Client: What is the target, and where is the site?

Consultant: It is a bacterial leucine-rich repeat domain-containing protein, possibly just one domain of it. The site lies toward the end of the chain shown, across loops, a bit of helix and a short strand.

Client: The target sequence is: MERNEAYREAEQKIEAARRSGAKELDLSVRRGGYKTPKLTALPESLGQFTQLQSLNLTNNQLTTLPEWLGQLTQLQSLNLSTN

The starting binder, a nanobody, is: DVQLVESGGGLVQAGGSLRVSCAASGRTFSVVMSGWFRQAPGKEREFVAAILLWNDTTYYADSVKGRFTISRDSAKNTVYLQMNSLKPEDTAVYYCAASETYDYPRLSETGLYDYWGQGTQVTVSS

Backbone model:
């Protein structure tokens, strides 16, 4: 089960951003927290966020990208640095 | 981190075709975009083409549209540039580049790209 605390927090951010009509989503983990949870998987609800133009996944622990990420056809920025 | 190795360069007559390849190794899973730049003597390195590795969307410089095709083989971690209808003006060292960041307005900026190959010479004779 890849549903740790970071995953649940990301789901909440995704839902809030969708409700507000945002086009940018920052799921990066800020440097400096020793026990700050990091994503190992992307919440599937992100694939429904088809208006998204910018996605920041910096400083997580992702090792693969899901195929449904291709559904985000409006992305103009994607950052996977420090994964 | 990530190592890029180009191959397939050479001498070709104008009107001919050539395919260059870029093999990636190392920690490639976070690379989201790969592309090709070229540099002729006395000129700055210029953007040629890019491909997004999660959805295969492609971009081309105006000077090569319709003649060049970028593609990839994910099983081999290899990106290709098929160059058709070559002109003497295409003569350059071709560099493979890769980035962990995709940012559409900056595709032609060398600073967007984190990793670079050594380059492969393409010479087009008339």
């Amino acid at each position: 089960m890849e549903r740790n605390e970071a995953y649940r927090e990301a789901e909440q951010k995704i839902e809030a951003a969708r409700r507000s009509g945002a086009k940018e989503l920052d799921l990066s983990v800020r440097r400096g927290g020793y026990k700050t949870p990091k994503l190992t998987a992307l919440p599937e609800s992100l694939g429904q966020f088809t208006q998204l133009q910018s996605l920041n996944l910096t400083n997580n622990q992702l090792t693969t990208l899901p195929e449904w990420l291709g559904q985000l056809t409006q992305l103009q920025s994607l950052n996977l640095s420090t994964n | 981190d990530v190592q890029l190795v180009e191959s397939g360069g050479g001498l070709v007559q104008a009107g001919g075709s050539l395919r260059v390849s870029c093999a990636a190794s190392g920690r490639t899973f976070s690379v989201v975009m790969s592309g090709w730049f070229r540099q002729a003597p006395g000129k700055e390195r210029e953007f040629v083409a890019a491909i997004l590795l999660w959805n295969d969307t492609t971009y081309y410089a105006d000077s090569v549209k319709g003649r060049f095709t970028i593609s990839r083989d994910s099983a081999k971690n290899t990106v290709y540039l098929q160059m058709n209808s070559l002109k003497p003006e295409d003569t350059a060292v071709y560099y493979c580049a890769a980035s962990e960041t995709y940012d559409y307005p900056r595709l032609s900026e060398t600073g967007l790209y984190d990793y670079w190959g050594q380059g492969t010479q393409v010479t087009v004779s008339s």

Consultant: Every structure and effect here is a prediction, with no binding measurements behind it. Numbering is sequential along each chain, with no antibody scheme. Residues we name from 62 to 83 are the target's; all others, including every change, are the binder's.

Client: What does phenylalanine 29 to lysine do?

Consultant: Phe29, in CDR1, rests against the target's Leu62 and Thr63. The variant is expected to be a weaker binder than the start. Lysine keeps only Thr63, probably because a charged, flexible chain covers leucine poorly.

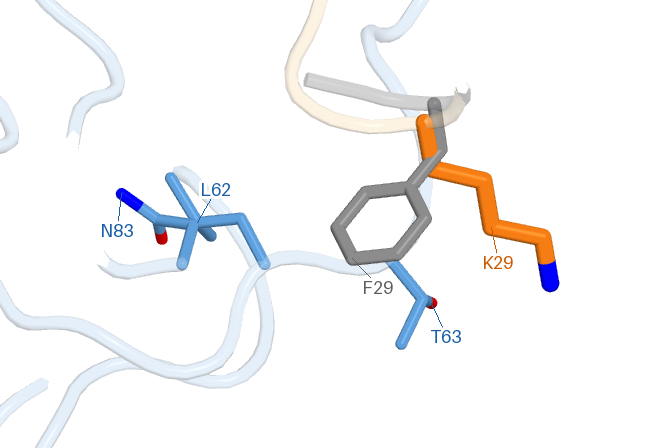
Phenylalanine 29 to lysine near Leu62, Thr63 and Asn83, with the old side chain gray, the new orange and target residues blue. Here and below, any dashes link polar atoms that lie close in one sampled model; only those that persist from model to model count as bonds in the text.

Client: And threonine 57 to isoleucine?

Consultant: Thr57, in CDR2, has no consistent target contact. Expect a binder of about equal strength. Isoleucine finds no steady partner either, so the start remains the running best.

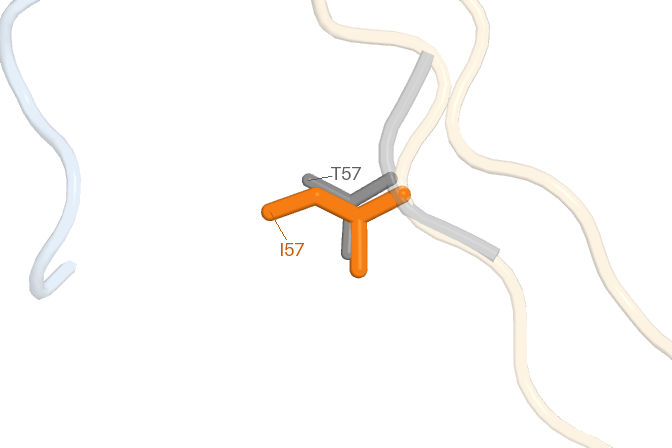
Threonine 57 to isoleucine, with no target residue near enough to draw.

Client: What about tryptophan 54 to tyrosine?

Consultant: Trp54, in CDR2, lies against the target's Leu69, Leu75 and Leu78. This variant is expected to be a stronger binder and becomes the running best. Tyrosine meets the same leucines, so the contacts don't explain the gain; perhaps the smaller ring fits more easily.

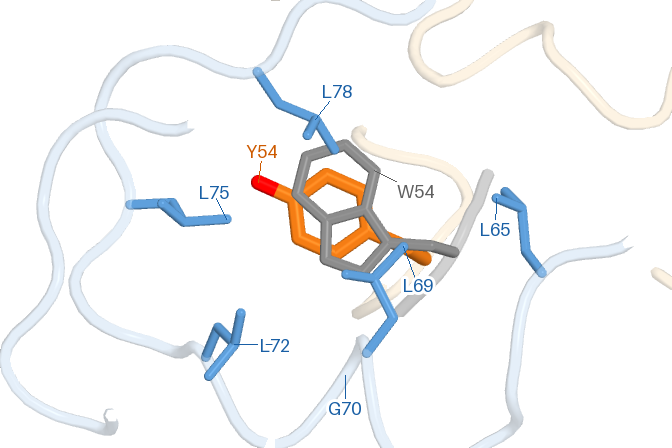
Tryptophan 54 to tyrosine among Leu69, Leu75 and Leu78.

Client: Suppose we combine valine 32 to threonine, glutamate 100 to alanine and tyrosine 102 to leucine?

Consultant: Val32 touches the target's Leu78 and Leu80. In CDR3, Glu100 pairs backbones with Leu80, while Tyr102 does so with Leu78 and lies along Gln76, Ser77 and Leu78. A much weaker binder is expected, with no reliable placement on the target. Lost nonpolar packing may contribute, but no single change can be blamed.

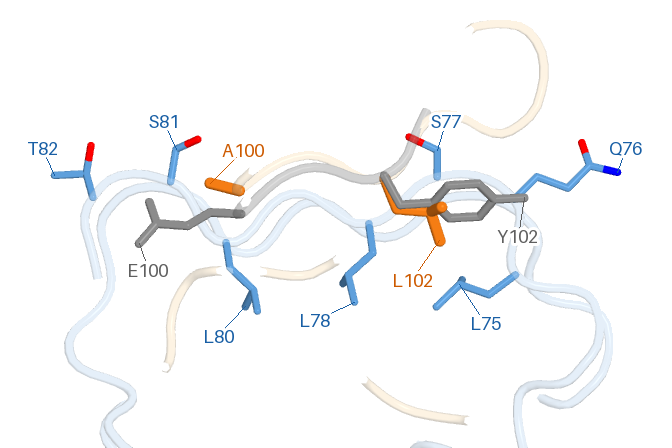
Tyrosine 102 to leucine and glutamate 100 to alanine beside Gln76, Leu78 and Leu80.

Client: How does asparagine 55 to threonine fare?

Consultant: Asn55 only grazes the target's Gly70 and Thr73. The variant is expected to bind much more weakly. Threonine settles against Gly70, while Tyr54 trades Leu75 and Leu78 for Leu65, and Thr101 loses its hydrogen bond to Asn79. Branching next to the backbone may shift the loop.

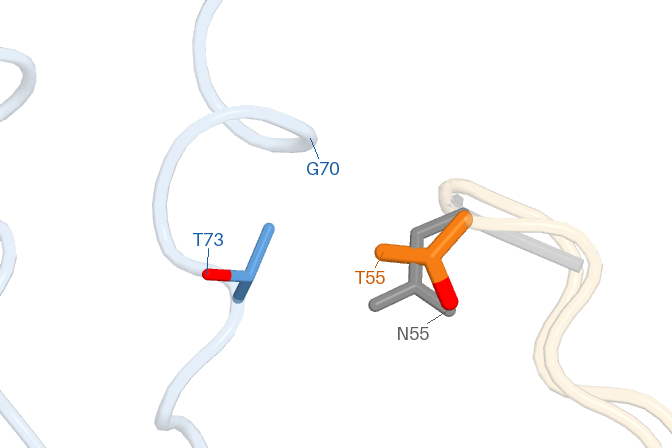
Asparagine 55 to threonine near Gly70 and Thr73.

Client: And tyrosine 102 to isoleucine?

Consultant: The ring spans the target's Gln76 to Leu78. With isoleucine, the expectation is a much weaker binder. Only the Leu78 packing and backbone bond survive, and Thr101 loses a hydrogen bond to Ser81, though Tyr54 gains one to Leu75's backbone. A flat ring probably covers this stretch better.

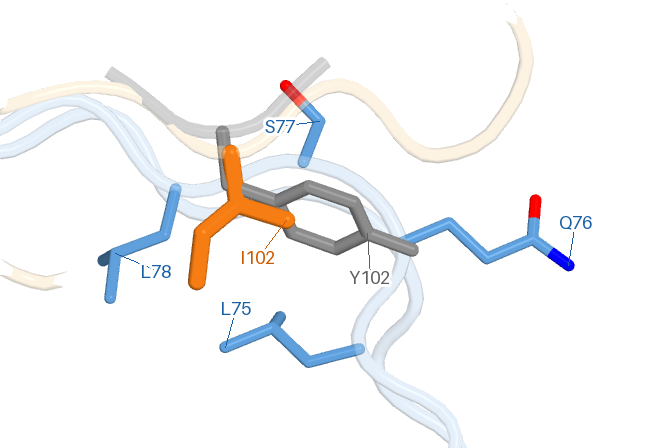
Tyrosine 102 to isoleucine beside Gln76, Ser77 and Leu78.

Client: What happens with tyrosine 54 to alanine?

Consultant: Tyr54 sits on the target's Leu69, Leu75 and Leu78. This is expected to be a far weaker binder. Alanine merely brushes Leu69 and Gly70. Asn55 now meets Gly70 and Tyr102 meets Leu75, but that apparently cannot make up for uncovering the leucines.

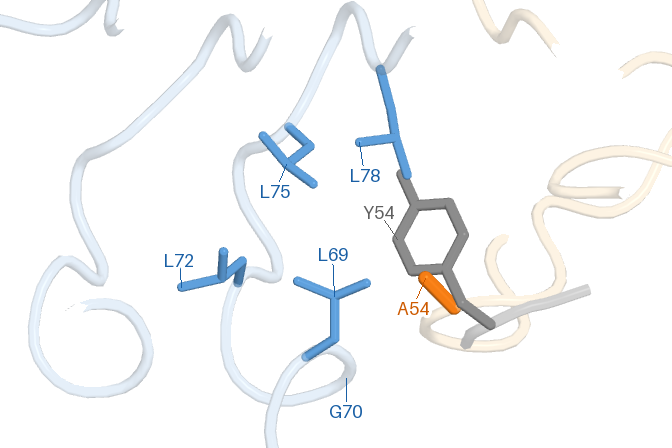
Tyrosine 54 to alanine near Leu69, Gly70, Leu75 and Leu78.

Client: How about tyrosine 102 to threonine?

Consultant: That replaces the ring along Gln76 to Leu78, and a weaker binder is expected. Threonine keeps Ser77, Leu78 and the backbone bond but misses Gln76. Tyr54 adds hydrogen bonds to the Gly70 and Leu75 backbones, which may soften the loss.

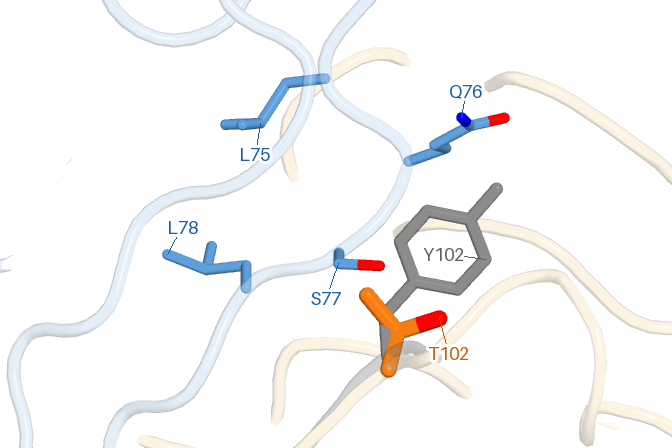
Tyrosine 102 to threonine beside Gln76, Ser77 and Leu78.

Client: Take arginine 27 to threonine, tyrosine 54 to aspartate and tyrosine 104 to glutamate together.

Consultant: Arg27 skims the target's Asn83, Tyr54 covers the leucines, and Tyr104 leans on Gln76 and pairs with its backbone. The variant is expected to be a much weaker binder, and its position is uncertain. Burying a charge among leucines is a plausible cause, though not isolated.

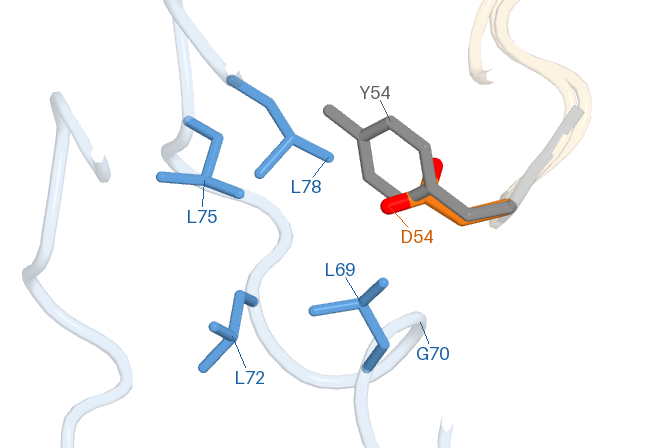
Tyrosine 54 to aspartate, overlaid on the earlier design's pose, near Leu69, Leu75 and Leu78.

Client: What of asparagine 55 to serine?

Consultant: Asn55 sits at the fringe of Gly70 and Thr73. Neither a stronger nor a weaker binder is expected, so the running best stays. Serine brushes Gly70, and Glu100 gains contact with Ser81. Being unbranched, serine may spare the loop the shift suspected with threonine.

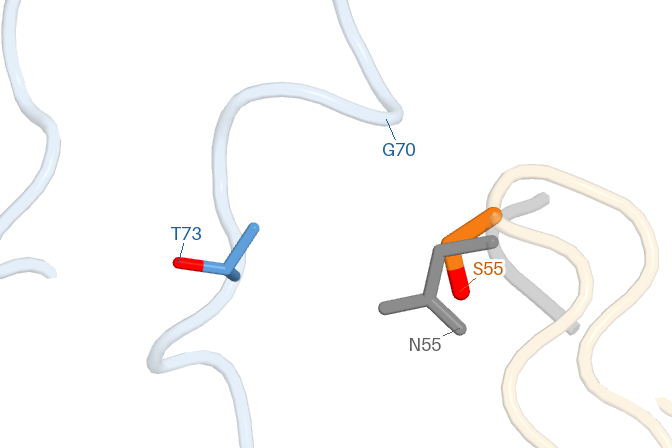
Asparagine 55 to serine near Gly70 and Thr73.

Client: And phenylalanine 29 to glutamine?

Consultant: Phe29 contacts Leu62 and Thr63. Glutamine is expected to make a weaker binder. Like lysine, it keeps only Thr63, suggesting that losing the nonpolar ring matters more than charge.

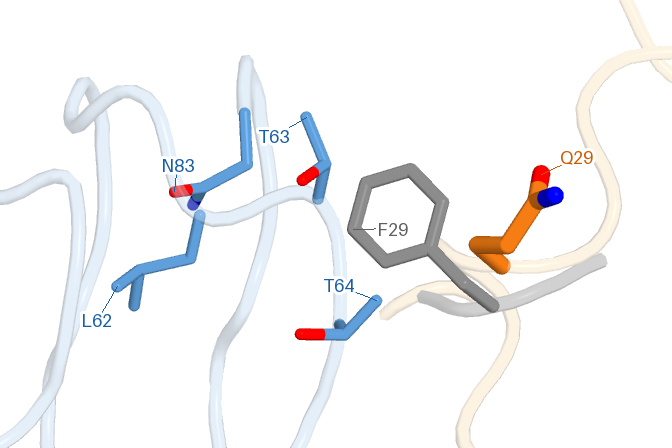
Phenylalanine 29 to glutamine near Leu62 and Thr63.

Client: What does aspartate 103 to leucine do?

Consultant: Asp103 hardly reaches the target's Gln76 and Ser77. We expect a weaker binder. Leucine gets no closer, and although Asn55 meets Gly70, Thr101 loses its bond to Ser81. Aspartate may help shape CDR3.

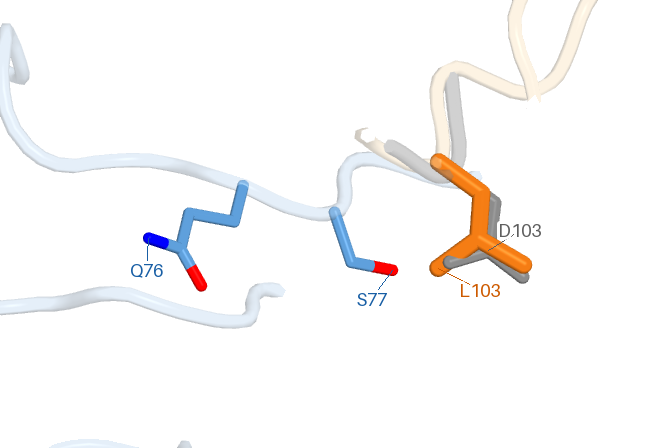
Aspartate 103 to leucine near Gln76 and Ser77.

Client: Consider glutamate 100 to aspartate, tyrosine 102 to serine and aspartate 103 to arginine.

Consultant: Glu100 bonds to Leu80's backbone, Tyr102 covers Gln76 to Leu78, and Asp103 is peripheral. Together the changes are expected to give a weaker binder. Asp100 keeps its bond, Arg103 stays peripheral, and Ser102 hydrogen-bonds along Gln76 to Leu78. Ser30 and Tyr54 gain contacts too. Polar bonds may not repay the lost ring, but the effects can't be separated.

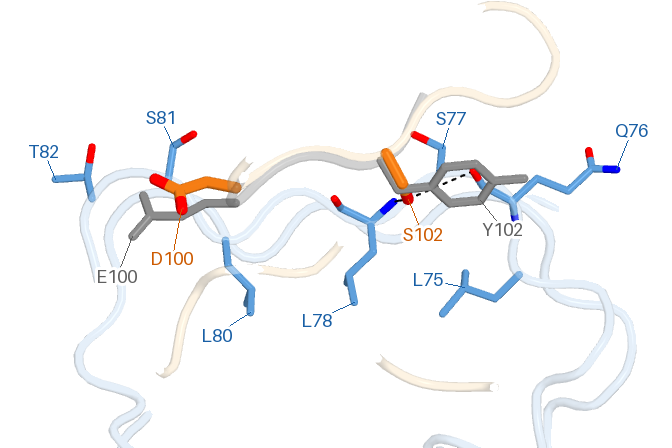
Tyrosine 102 to serine and glutamate 100 to aspartate along Gln76 to Leu80.

Client: And serine 30 to threonine, tyrosine 54 to aspartate and aspartate 103 to tyrosine?

Consultant: Ser30 grazes the target's Leu80, Tyr54 lies on the leucines, and Asp103 skims Gln76 and Ser77. Expect a much weaker binder, without a dependable pose. Both variants carrying Asp54 behave this way, which casts suspicion on it without proof.

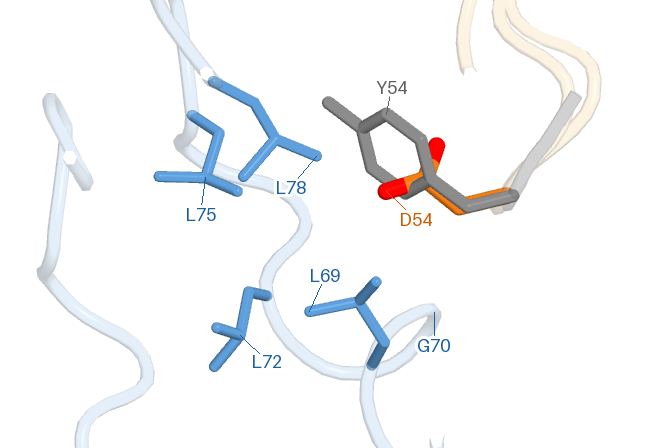
Tyrosine 54 to aspartate, placed on the earlier design's pose, beside Leu69, Leu75 and Leu78.

Client: How does tyrosine 102 to histidine compare?

Consultant: Tyrosine lies along Gln76 to Leu78. Histidine is expected to leave a much weaker binder. It keeps Gln76 and the Leu78 backbone bond but no longer nestles against Ser77 or Leu78. Its ring may be too small and polar.

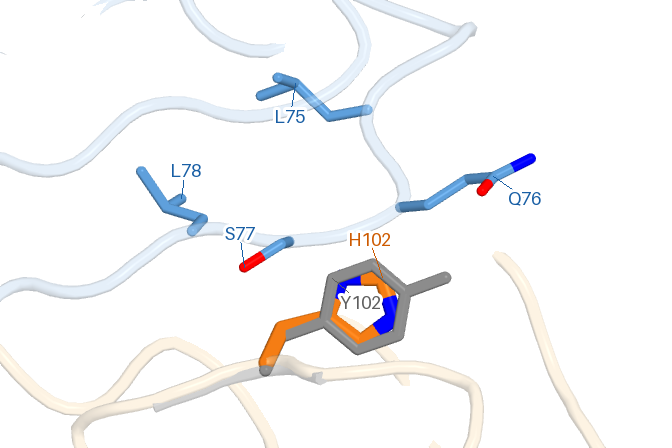
Tyrosine 102 to histidine beside Gln76, Ser77 and Leu78.

Client: What about threonine 101 to alanine, tyrosine 102 to phenylalanine and tyrosine 104 to asparagine?

Consultant: Thr101 hydrogen-bonds to the target's Asn79 and Ser81, Tyr102 covers Gln76 to Leu78, and Tyr104 holds Gln76. An about equally strong binder is expected, leaving the running best in place. Ala101 touches Asn79 without those bonds, and Asn104 adds one to Gln76. Phe102 has the same contacts as histidine, so ring chemistry or the accompanying changes may explain the difference.

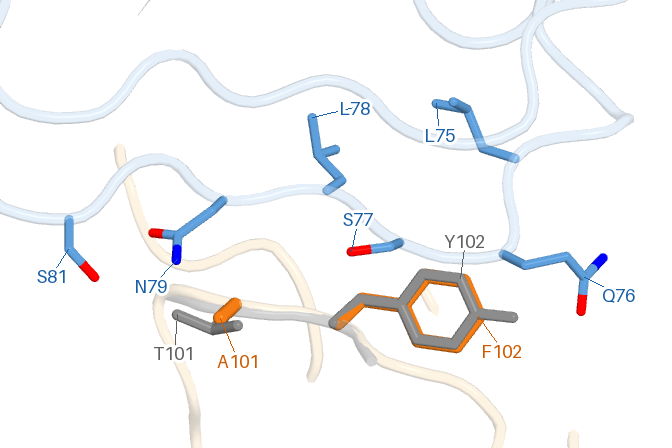
Tyrosine 102 to phenylalanine and threonine 101 to alanine near Gln76, Leu78 and Asn79.

Client: And serine 30 to proline?

Consultant: Ser30, in CDR1, only brushes Leu80. A stronger binder is expected, and Pro30 joins Tyr54 in the running best. Proline presses on the target's Leu80 and Asn83, while Phe29 gains Leu65 and Leu80. Its rigid ring probably holds the loop against these leucines.

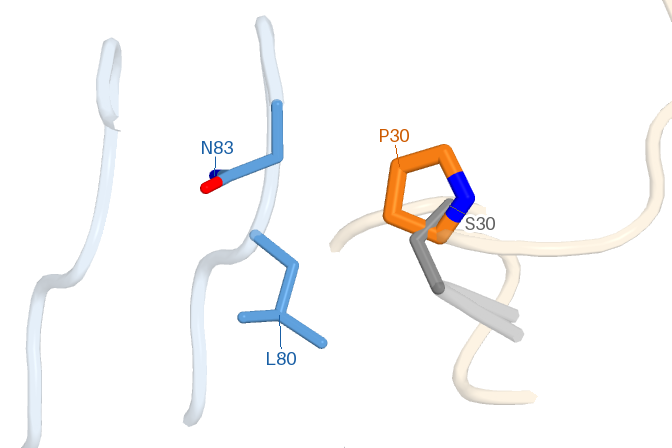
Serine 30 to proline near Leu80 and Asn83.

Client: Suppose we add threonine 57 to isoleucine, threonine 101 to isoleucine and tyrosine 102 to phenylalanine?

Consultant: Thr57 has no steady partner, and Thr101 bonds to Asn79 and Ser81. Tyr102 covers Gln76 to Leu78 and here also bonds to Leu75's backbone. The variant is expected to be a stronger binder, so all three carry forward. Ile57 reaches Thr73, Asn55 meets Gly70, Ile101 rests on Asn79, and Phe102 keeps Gln76, Ser77 and the Leu78 backbone bond. Nonpolar contact may outweigh the lost hydrogen bonds, but no change earns individual credit.

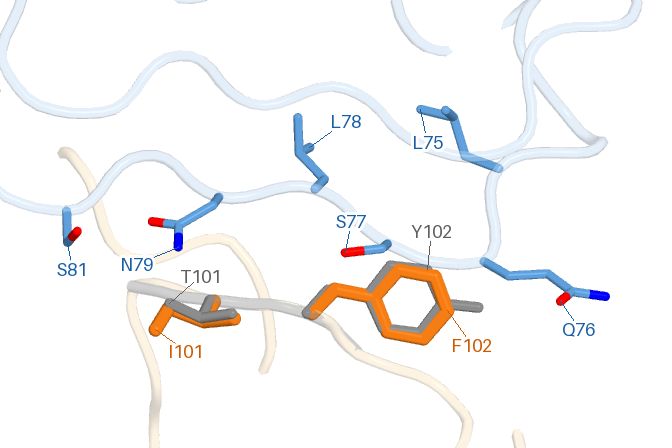
Tyrosine 102 to phenylalanine and threonine 101 to isoleucine near Gln76, Ser77 and Asn79.

Client: What does proline 30 to valine do?

Consultant: Pro30 sits against Leu80 and Asn83. Valine is expected to yield a weaker binder. It scarcely touches either; Phe29 loses Leu80 and Ile57 loses Thr73, though Tyr54 picks up Leu69. Proline's shape seems to matter beyond being nonpolar.

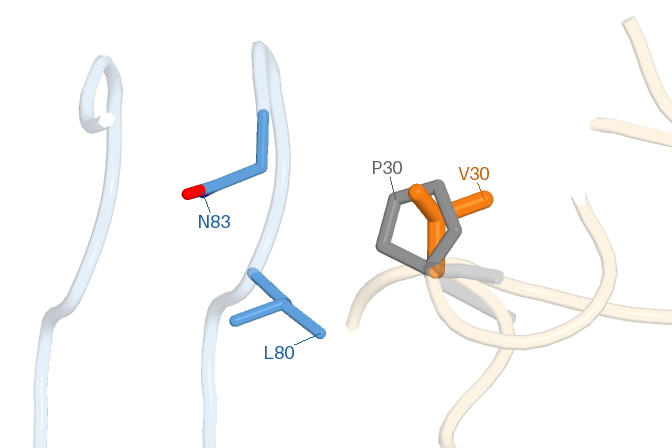
Proline 30 to valine near Leu80 and Asn83.

Client: Which design is best overall?

Consultant: The one with Pro30, Tyr54, Ile57, Ile101 and Phe102. It is expected to be a much stronger binder than the start, and its interface is modelled with confidence.

Its sequence is: DVQLVESGGGLVQAGGSLRVSCAASGRTFPVVMSGWFRQAPGKEREFVAAILLYNDITYYADSVKGRFTISRDSAKNTVYLQMNSLKPEDTAVYYCAASEIFDYPRLSETGLYDYWGQGTQVTVSS

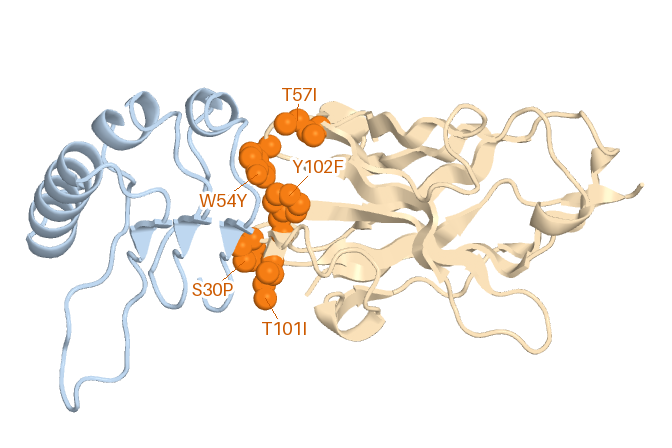
The final complex, with the target pale blue, the binder pale orange and side chains differing from the start as orange spheres.

Client: So what does this target want from a binder?

Consultant: The predictions favor nonpolar cover for its leucines: Phe29 over Leu62, Leu65 and Leu80, rigid Pro30 at Leu80, and Tyr54 at Leu78. Val32, never changed alone, also meets Leu78 and Leu80. Binder positions 100, 102 and 104 pair backbones with Leu80, Leu78 and Gln76, and 102 does best with tyrosine or phenylalanine. Isoleucines at 57 and 101 are favored only in combination. The predictions argue against lysine or glutamine at 29, alanine and probably aspartate at 54, threonine at 55, leucine at 103, and histidine or non-aromatic residues at 102.